Side-chain swaps in an antibody Fv against a DUF3788 domain-containing protein

The target was a DUF3788 domain-containing protein from Bacillota, possibly a single domain of a longer chain. Its site was mostly helical, with many acidic side chains set among hydrophobic ones.

Target sequence: MKWHQLYDAGREPDMKQIGEYVGSGLWEELCVHLEEEYKTSPKVEYSGCSMQPGWNVKYKKGGRALCTLYPAEGYFTCMVSIGNREAAEAELLLTACTPYVKDLYERTGGYNGSRWLMIDVTEPEILDDTINLIGTRAPKKSAAK

Starting Fv: VH: QVQLQESGPGLVKPSETLSLTCTVSGFIVLLSRWHWVRQAPGKGLEWLGVIKPFGTTDYNTPFTSRLTISVDTSKNQFSLKLSSVTAADTAVYYCARRQTFVLAHWGQGTLVTVSS VL: EIVLTQSPDFQSVTPKEKVTITCRASQSVRILLHWYQQKPDQSPKLLIKHISELESGIPSRFSGSGSGTDFTLTINSLEAEDAATYYCQQSLSSPWTFGQGTKLEIK

The two are predicted to dock like this:
Amino acid sequence: MKWHQLYDAGREPDMKQIGEYVGSGLWEELCVHLEEEYKTSPKVEYSGCSMQPGWNVKYKKGGRALCTLYPAEGYFTCMVSIGNREAAEAELLLTACTPYVKDLYERTGGYNGSRWLMIDVTEPEILDDTINLIGTRAPKKSAAK
Amino acid sequence: QVQLQESGPGLVKPSETLSLTCTVSGFIVLLSRWHWVRQAPGKGLEWLGVIKPFGTTDYNTPFTSRLTISVDTSKNQFSLKLSSVTAADTAVYYCARRQTFVLAHWGQGTLVTVSS
Amino acid sequence: EIVLTQSPDFQSVTPKEKVTITCRASQSVRILLHWYQQKPDQSPKLLIKHISELESGIPSRFSGSGSGTDFTLTINSLEAEDAATYYCQQSLSSPWTFGQGTKLEIK
Repeated sequence: MKWHQLYDAGREPDMKQIGEYVGSGLWEELCVHLEEEYKTSPKVEYSGCSMQPGWNVKYKKGGRALCTLYPAEGYFTCMVSIGNREAAEAELLLTACTPYVKDLYERTGGYNGSRWLMIDVTEPEILDDTINLIGTRAPKKSAAK
Repeated sequence: QVQLQESGPGLVKPSETLSLTCTVSGFIVLLSRWHWVRQAPGKGLEWLGVIKPFGTTDYNTPFTSRLTISVDTSKNQFSLKLSSVTAADTAVYYCARRQTFVLAHWGQGTLVTVSS
Repeated sequence: EIVLTQSPDFQSVTPKEKVTITCRASQSVRILLHWYQQKPDQSPKLLIKHISELESGIPSRFSGSGSGTDFTLTINSLEAEDAATYYCQQSLSSPWTFGQGTKLEIK
């Protein structure tokens, strides 16, 4: 059953229900990473958008969007916005990314000055790439001085 | 395939700095997450810290004042320095590569003895 | 800091036995609980990740179970090569921590 058919706009799921639908340990790993690394909480929001209908999960830090998560059965899609502020760091990280993420970045055209990377997180190596790219969105902690 | 090899002096005098290097093949060190774990003789595993892409670090609490983990991009290596060592720092030291949230690849370990 | 307490510390075991090792966390570690095997003079080796997911190449006699704070590693029909020290480890929060270890010896 499709995600938006199971939980329509009138039936908001909680994070446990979302995780059960996704059925991937990679989902839990990413959610834990975001919550522990950035000390932030998920926001479950409904989207009527025909391209990505249904409840999605947003993470923000310091007024900046980190990512948006779109549930699917057995995997999920993570949207990461890469704009001018993030581009230099993102392009450096891409040198070590999987071929999938490299190709996705090249194919994703800019929109209002940003690339909206729709990453299908299906494998641990793709999750590692996703985590690194989300890091370009966050305020930097100082490296060892 | 990723391979890790620890190297450094096997004997360090008390109050001096323990310095180890992990040489990595098969991956770019600057752009991944690398851990140090140690094991005192006959004891359990103790997590020391991690270095993340672009050099951000996270250290286990008892070590925050003494531990430095750093990257040498030109040699594709990362390193550990532990200052002001005592006999309690005698251990086998392991470097390890993080895959998502597990330590899937480990070096073979190197014994460092702190003794006069 | 999340403390992991293993039981037992030691166990003498006979081949073909079913062996159970437990790990209790001081707070929930969700699914981020992993098991490592360490044979004498060797590096730790990942056995199981995310409570119950066997790492590639690990024999099916190994299994993991549990949830939240209480976790179990089971060896069905122990083999002599399984004599080792076993550690649970959590990766929910920094600092990452290991249990104190459980040493299995062959009788």

All structures and binding outcomes here are computed predictions, with no experimental measurements behind them. Residues are numbered sequentially along each chain, rather than by an antibody scheme.

In the starting model, the heavy-chain CDR-H1 and CDR-H2 loops met the target around Leu93, while CDR-H3 and the light-chain loops gathered around target Glu29 and Val32. Each variant was built on and compared with the best design so far, called the parent sequence.

1. Our calculations indicated that heavy-chain p.Phe54Tyr / light-chain p.Ser93Ile disfavored complex formation. In CDR-H2, Phe54 had rested against target Glu89, Leu92 and Leu93. Tyrosine hydrogen-bonded to the glutamate but left both leucines, plausibly a poor trade of hydrophobic burial for a bond that competes with water. In CDR-L3, Ile93 lost the serine's faint contact with target Glu36, so either swap could have contributed.

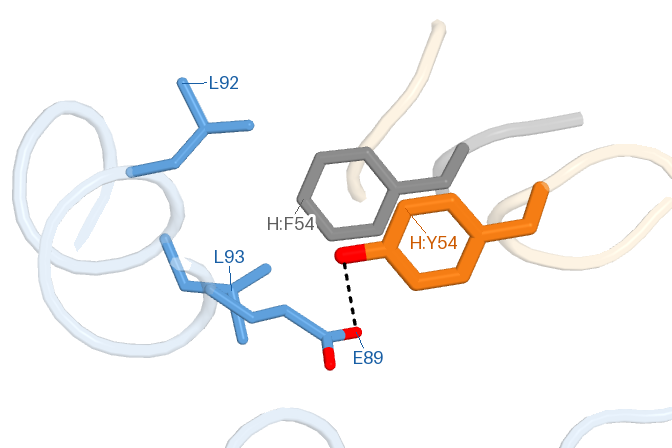
Heavy-chain p.Phe54Tyr beside target Glu89, Leu92 and Leu93, with the old side chain gray, the new one orange and target residues blue. Here and below, any dashes link polar atoms that lie close in one sampled model; some don't hold up in repeat predictions, and the text doesn't count them.

2. The heavy-chain p.Phe54Leu / light-chain p.Leu92Val variant was expected to bind about as well as the parent sequence, which was retained. Heavy-chain Leu54 reached the same three target residues as phenylalanine, suggesting that this patch needed a hydrophobic partner but not necessarily a ring. In CDR-L3, Val92 preserved the contact with target Val32. Elsewhere, light-chain His50 gained target Gly25, while heavy-chain Leu31 lost target Leu93.

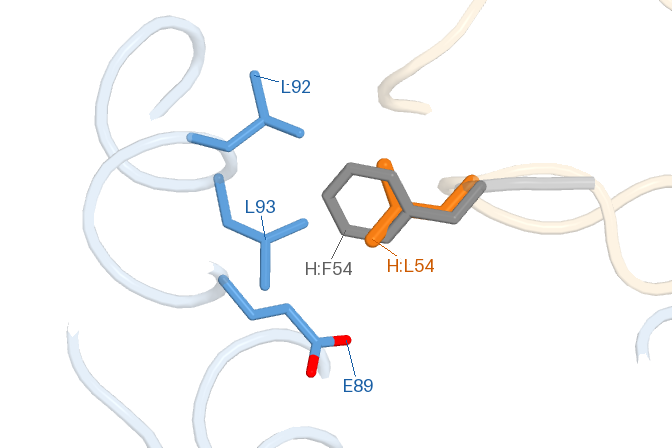
Heavy-chain p.Phe54Leu beside target Glu89, Leu92 and Leu93.

3. Variant heavy-chain p.Thr56Asp / light-chain p.Leu92Val behaved in the model as an improved binder and became the parent sequence. In CDR-H2, Thr56 had only grazed target Ala143, whereas aspartate lay against target Lys141. A carboxylate suits a lysine neighbor, although this one also approached the like charge of target Glu37. Light-chain Val92 merely brushed target Val32 and Glu36, where leucine had packed against Val32. Neither swap was tested alone, so the gain belonged to the pair.

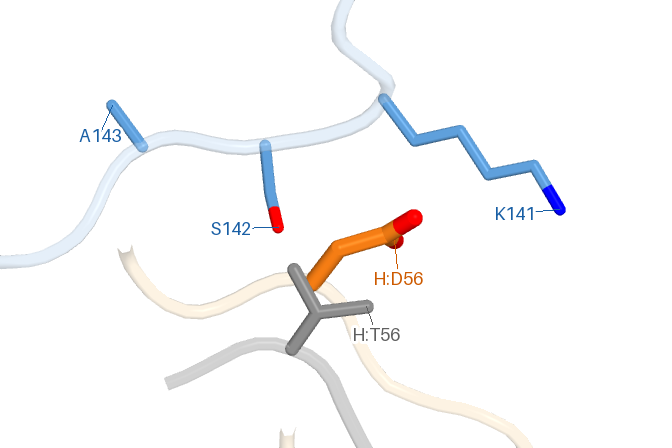
Heavy-chain p.Thr56Asp beside target Lys141, Ser142 and Ala143.

4. Heavy-chain p.Phe27Tyr was predicted to leave the Fv about as potent at binding as the parent sequence, and was not kept. This CDR-H1 ring had leaned on target Ala96, and tyrosine made only glancing contact there. That small contact apparently contributed little.

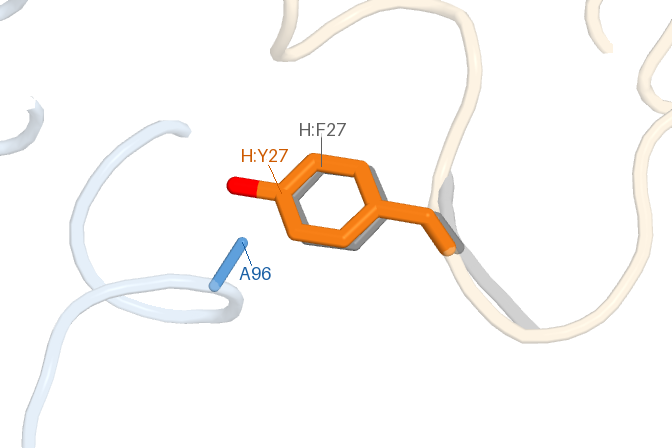
Heavy-chain p.Phe27Tyr beside target Ala96.

5. Our calculations indicated that heavy-chain p.Leu31Trp strongly disfavored complex formation. Both side chains at this CDR-H1 position contacted target Leu92, Leu93 and Ala96. With tryptophan, however, heavy-chain Phe54 lost target Leu92 and heavy-chain Phe101 lost target Ile131. The bulky indole may have kept its own partners at the expense of packing in the other loops.

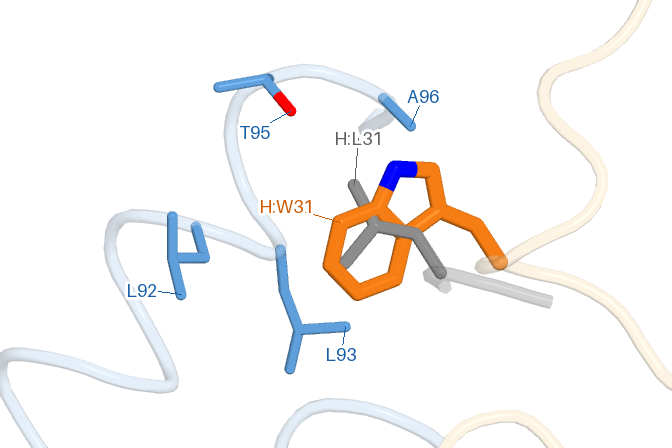
Heavy-chain p.Leu31Trp beside target Leu92, Leu93, Thr95 and Ala96.

6. The heavy-chain p.Leu30Asp / p.Arg33Phe variant was expected to bind far less tightly than the parent sequence. Both swaps lay in CDR-H1, where neither leucine nor aspartate at position 30 made lasting contact with the target. Arg33 had hydrogen-bonded to target Asn132, while phenylalanine, which has no side-chain donor, only skimmed target Ile131 and Asn132. The lost bond offered one explanation, though an added negative charge facing an acidic target might also have hurt.

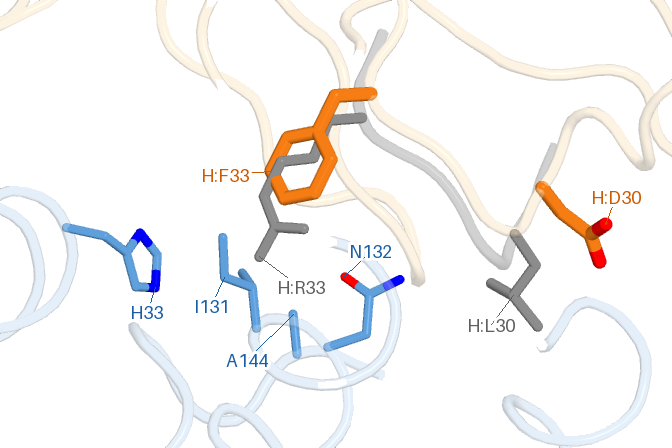
Heavy-chain p.Leu30Asp / p.Arg33Phe with target His33, Ile131 and Asn132.

7. Variant heavy-chain p.Asp56Ser behaved computationally as a binder equivalent to the parent sequence, so Asp56 stayed. Serine had no persistent target partner, giving up both the contact with target Lys141 and the unfavorable closeness to target Glu37. Those effects may have cancelled, and the result cautioned against crediting the earlier gain to the aspartate's charge alone.

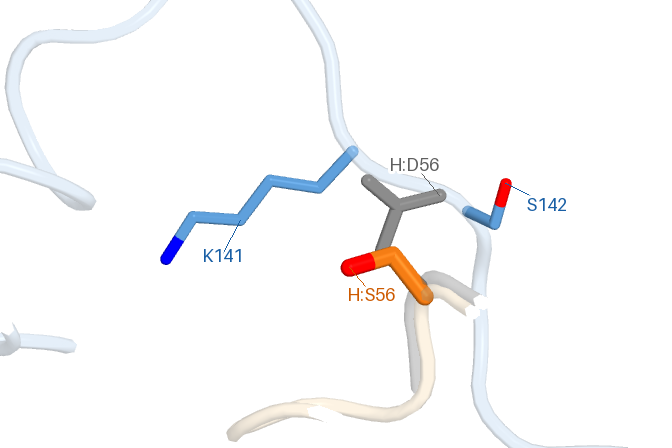
Heavy-chain p.Asp56Ser beside target Lys141 and Ser142.

8. Heavy-chain p.Leu31His / p.Arg33Lys was predicted to render the Fv far less potent at binding than the parent sequence. His31 kept target Leu93 and Ala96 and added a backbone hydrogen bond to target Asn132, but lost target Leu92. Lys33 still bonded to Asn132. Heavy-chain Arg97 and Gln99 gained polar contacts with target Glu125, while heavy-chain Asp56 left target Lys141. These contacts did not readily explain so large a drop, although histidine may have been too polar for the leucine patch.

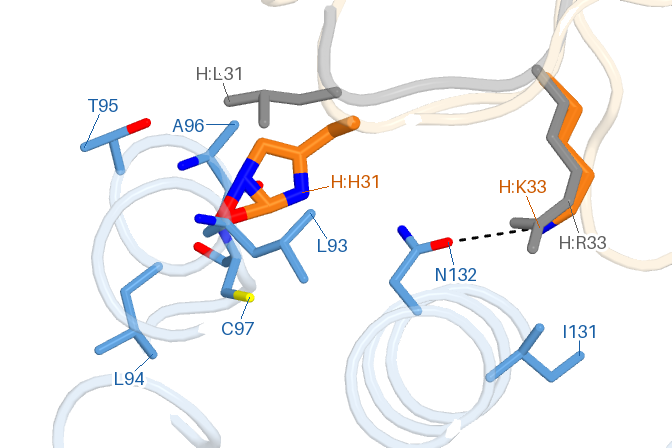
Heavy-chain p.Leu31His / p.Arg33Lys with target Leu93, Ala96, Ile131 and Asn132.

9. By our calculations, heavy-chain p.Arg33Leu greatly disfavored complex formation. The hydrogen bond to target Asn132 disappeared, and the shorter, nonpolar leucine scarcely reached that residue. This swap isolated position 33 and suggested that losing arginine's reach and bonding, with nothing in exchange, was costly.

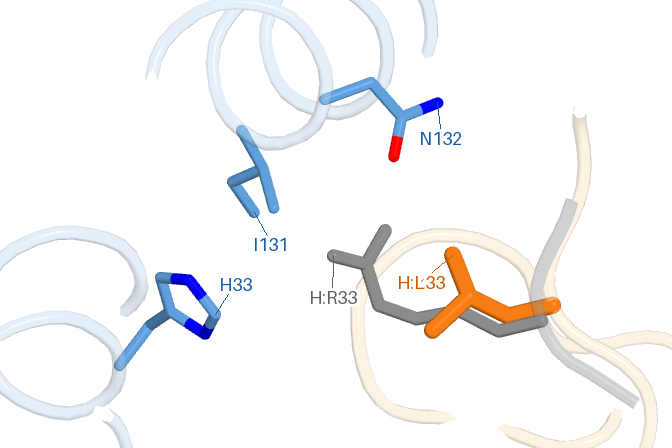
Heavy-chain p.Arg33Leu beside target His33, Ile131 and Asn132.

10. The heavy-chain p.Phe54Asn / light-chain p.Val92Ile variant was expected to bind much more weakly than the parent sequence. Small, polar Asn54 held none of the ring's contacts with target Glu89, Leu92 and Leu93. Light-chain Ile92, like valine, only brushed target Val32 and Glu36. Uncovering the hydrophobic patch was therefore the likelier cause.

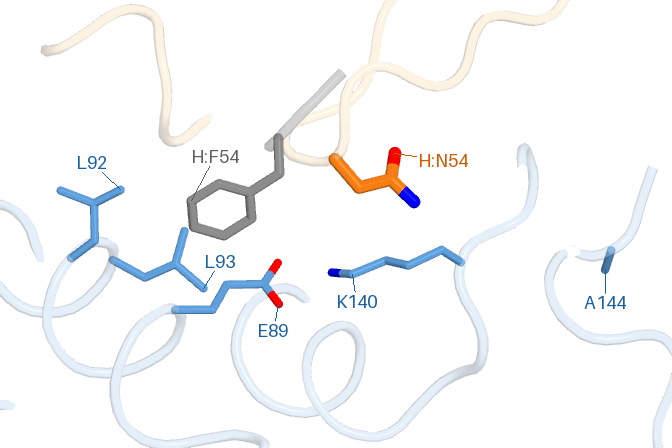
Heavy-chain p.Phe54Asn with target Glu89, Leu92 and Leu93.

11. Variant heavy-chain p.Phe54Tyr / light-chain p.Val92Phe behaved in the model as a severely compromised binder. Tyr54 hardly engaged target Glu89, Leu92 or Leu93. Light-chain Phe92 settled against target Val32, but light-chain Arg30 lost that same residue, and heavy-chain Phe101 lost target Ile131. A new hydrogen bond from heavy-chain Gln99 to target Glu125 evidently did not compensate. Both Tyr54 variants had loosened contact with the target leucines, hinting that the hydroxyl fitted poorly, though each carried a second swap.

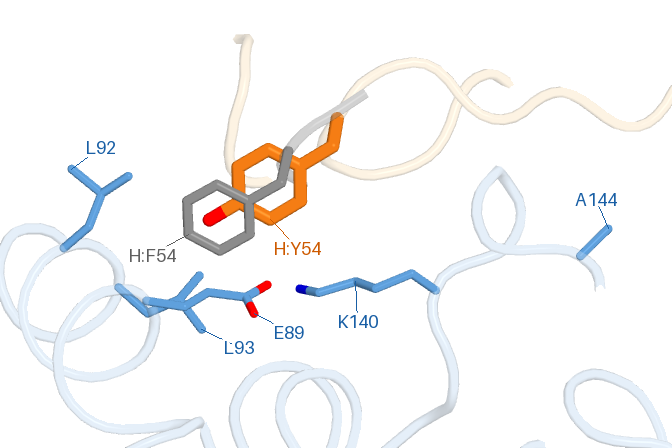
Heavy-chain p.Phe54Tyr with target Glu89, Leu92, Leu93 and Lys140.

12. Heavy-chain p.Thr100Ala was predicted to render the Fv more potent at binding, and it entered the parent sequence. In CDR-H3, alanine preserved both threonine's contact with target Pro124 and its backbone hydrogen bond to target Asp128. Nearby, heavy-chain Arg97 gained a salt bridge and Gln99 a hydrogen bond to target Glu125, while heavy-chain Leu31 and Asp56 lost target Leu93 and Lys141, respectively. The smaller side chain may have let the loop settle differently, but Glu125 contacts had also appeared in poorer variants and were not a sufficient explanation.

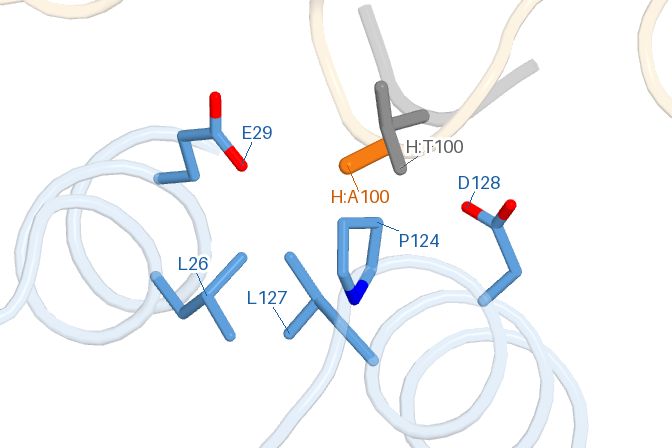
Heavy-chain p.Thr100Ala beside target Glu29, Pro124, Leu127 and Asp128.

13. Our calculations indicated that heavy-chain p.Phe101Leu / light-chain p.His50Asn favored complex formation, and both swaps were carried forward. In CDR-H3, Phe101 had lain against target Glu29 and His33. Leucine instead contacted target Glu29 and Val32 and added a backbone hydrogen bond to Glu29. In CDR-L2, Asn50 kept histidine's hydrogen bond and packing with that glutamate but lost target Gly25. Heavy-chain Phe27, Leu31 and Lys52 gained packing with target Ala96, Leu93 and Glu37, respectively. Heavy-chain Asp56 also moved clear of target Glu37, although Ala100 lost target Pro124. Together, the smaller side chains may have allowed a closer overall fit.

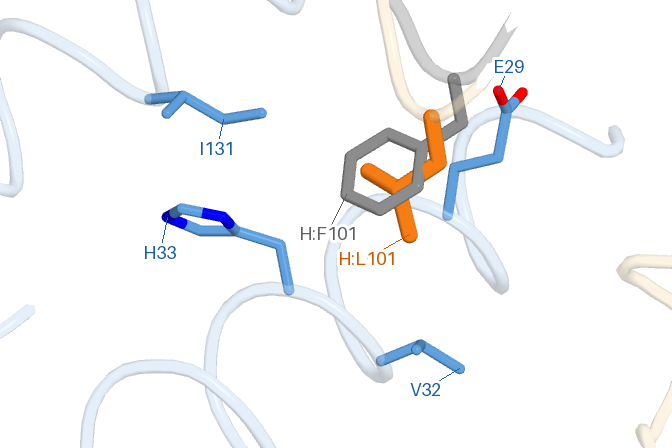
Heavy-chain p.Phe101Leu beside target Glu29, Val32, His33 and Ile131.

14. The heavy-chain p.Arg33Tyr / light-chain p.Asn50His variant was expected to bind about as well as the parent sequence, and was not adopted. Heavy-chain Tyr33 lost the bond to target Asn132 but packed against target Ile131, which phenylalanine had only skimmed. Light-chain His50 kept the bond to target Glu29 and regained Gly25, while heavy-chain Asp56 again neared target Glu37. Arginine was thus replaceable in this setting, perhaps because new packing made up for its bond.

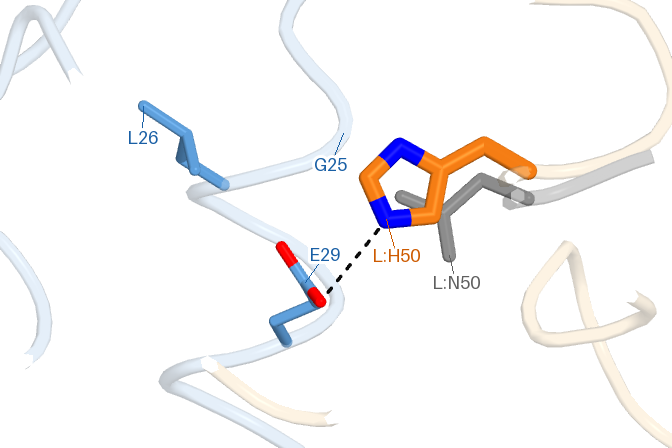
Light-chain p.Asn50His beside target Gly25, Leu26 and Glu29.

15. Variant heavy-chain p.Ala100Thr / light-chain p.Val92Leu behaved in the model as an equivalent binder, leaving the parent sequence unchanged. Thr100 kept the backbone bond to target Asp128, added a hydrogen bond to target Glu29, and packed against Glu29, Pro124 and Leu127. Light-chain Leu92 met target Val32 as valine had, while light-chain Leu32 lost target Glu29. The added contacts brought no clear gain, and alanine's earlier advantage may have depended on its neighbors.

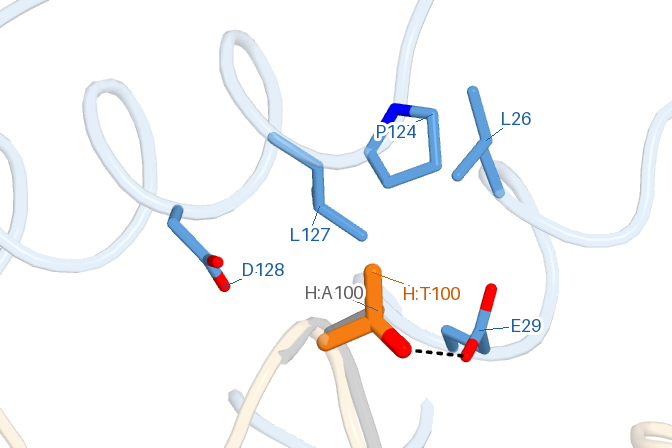
Heavy-chain p.Ala100Thr beside target Glu29, Pro124, Leu127 and Asp128.

The best design was variant 13, carrying heavy-chain p.Thr56Asp / p.Thr100Ala / p.Phe101Leu and light-chain p.His50Asn / p.Leu92Val. It was predicted to bind far better than the starting Fv, and its interface was modelled with confidence.

Final Fv: VH: QVQLQESGPGLVKPSETLSLTCTVSGFIVLLSRWHWVRQAPGKGLEWLGVIKPFGDTDYNTPFTSRLTISVDTSKNQFSLKLSSVTAADTAVYYCARRQALVLAHWGQGTLVTVSS VL: EIVLTQSPDFQSVTPKEKVTITCRASQSVRILLHWYQQKPDQSPKLLIKNISELESGIPSRFSGSGSGTDFTLTINSLEAEDAATYYCQQSVSSPWTFGQGTKLEIK

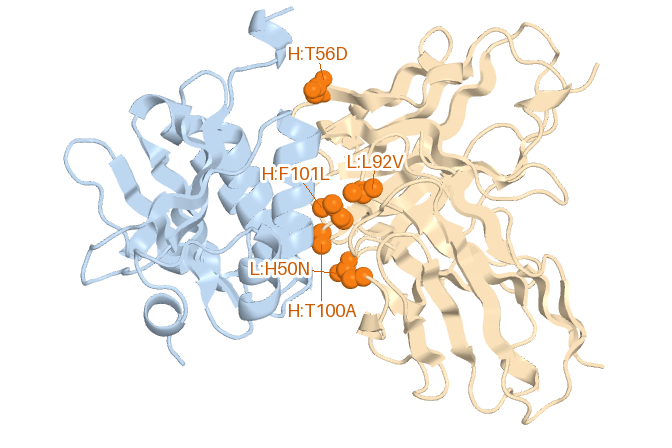
The whole final complex, with the target pale blue, the Fv pale orange and side chains that differ from the start as orange spheres.

Against this target, the predictions favored hydrophobic cover for the patch at target Leu92, Leu93 and Ala96, supplied by heavy-chain Leu31 and by phenylalanine or leucine at heavy-chain position 54. At heavy-chain position 33, they favored a side chain that engaged the target, either arginine bonding to Asn132 or, in one paired swap, tyrosine lying against Ile131.

Around target Glu29 and Val32, they favored a compact combination of heavy-chain Ala100 and Leu101 with a hydrogen-bonding light-chain Asn50 and an aliphatic light-chain Val92. Heavy-chain Thr100 and light-chain His50 and Leu92 were tolerated in paired swaps. Salt bridges completed the final model: light-chain Arg30 to target Glu28 and Glu35, heavy-chain Lys52 to target Glu37, heavy-chain Arg97 to target Asp128, and heavy-chain Asp56 to target Lys141 and Lys145. Of these, only position 56 was varied, and serine had served about as well there.

The predictions argued against bulky tryptophan at heavy-chain position 31 and leucine at heavy-chain position 33. With less certainty, because the swaps came in pairs, they also argued against heavy-chain His31, Phe33 and Lys33, and against polar groups at heavy-chain position 54.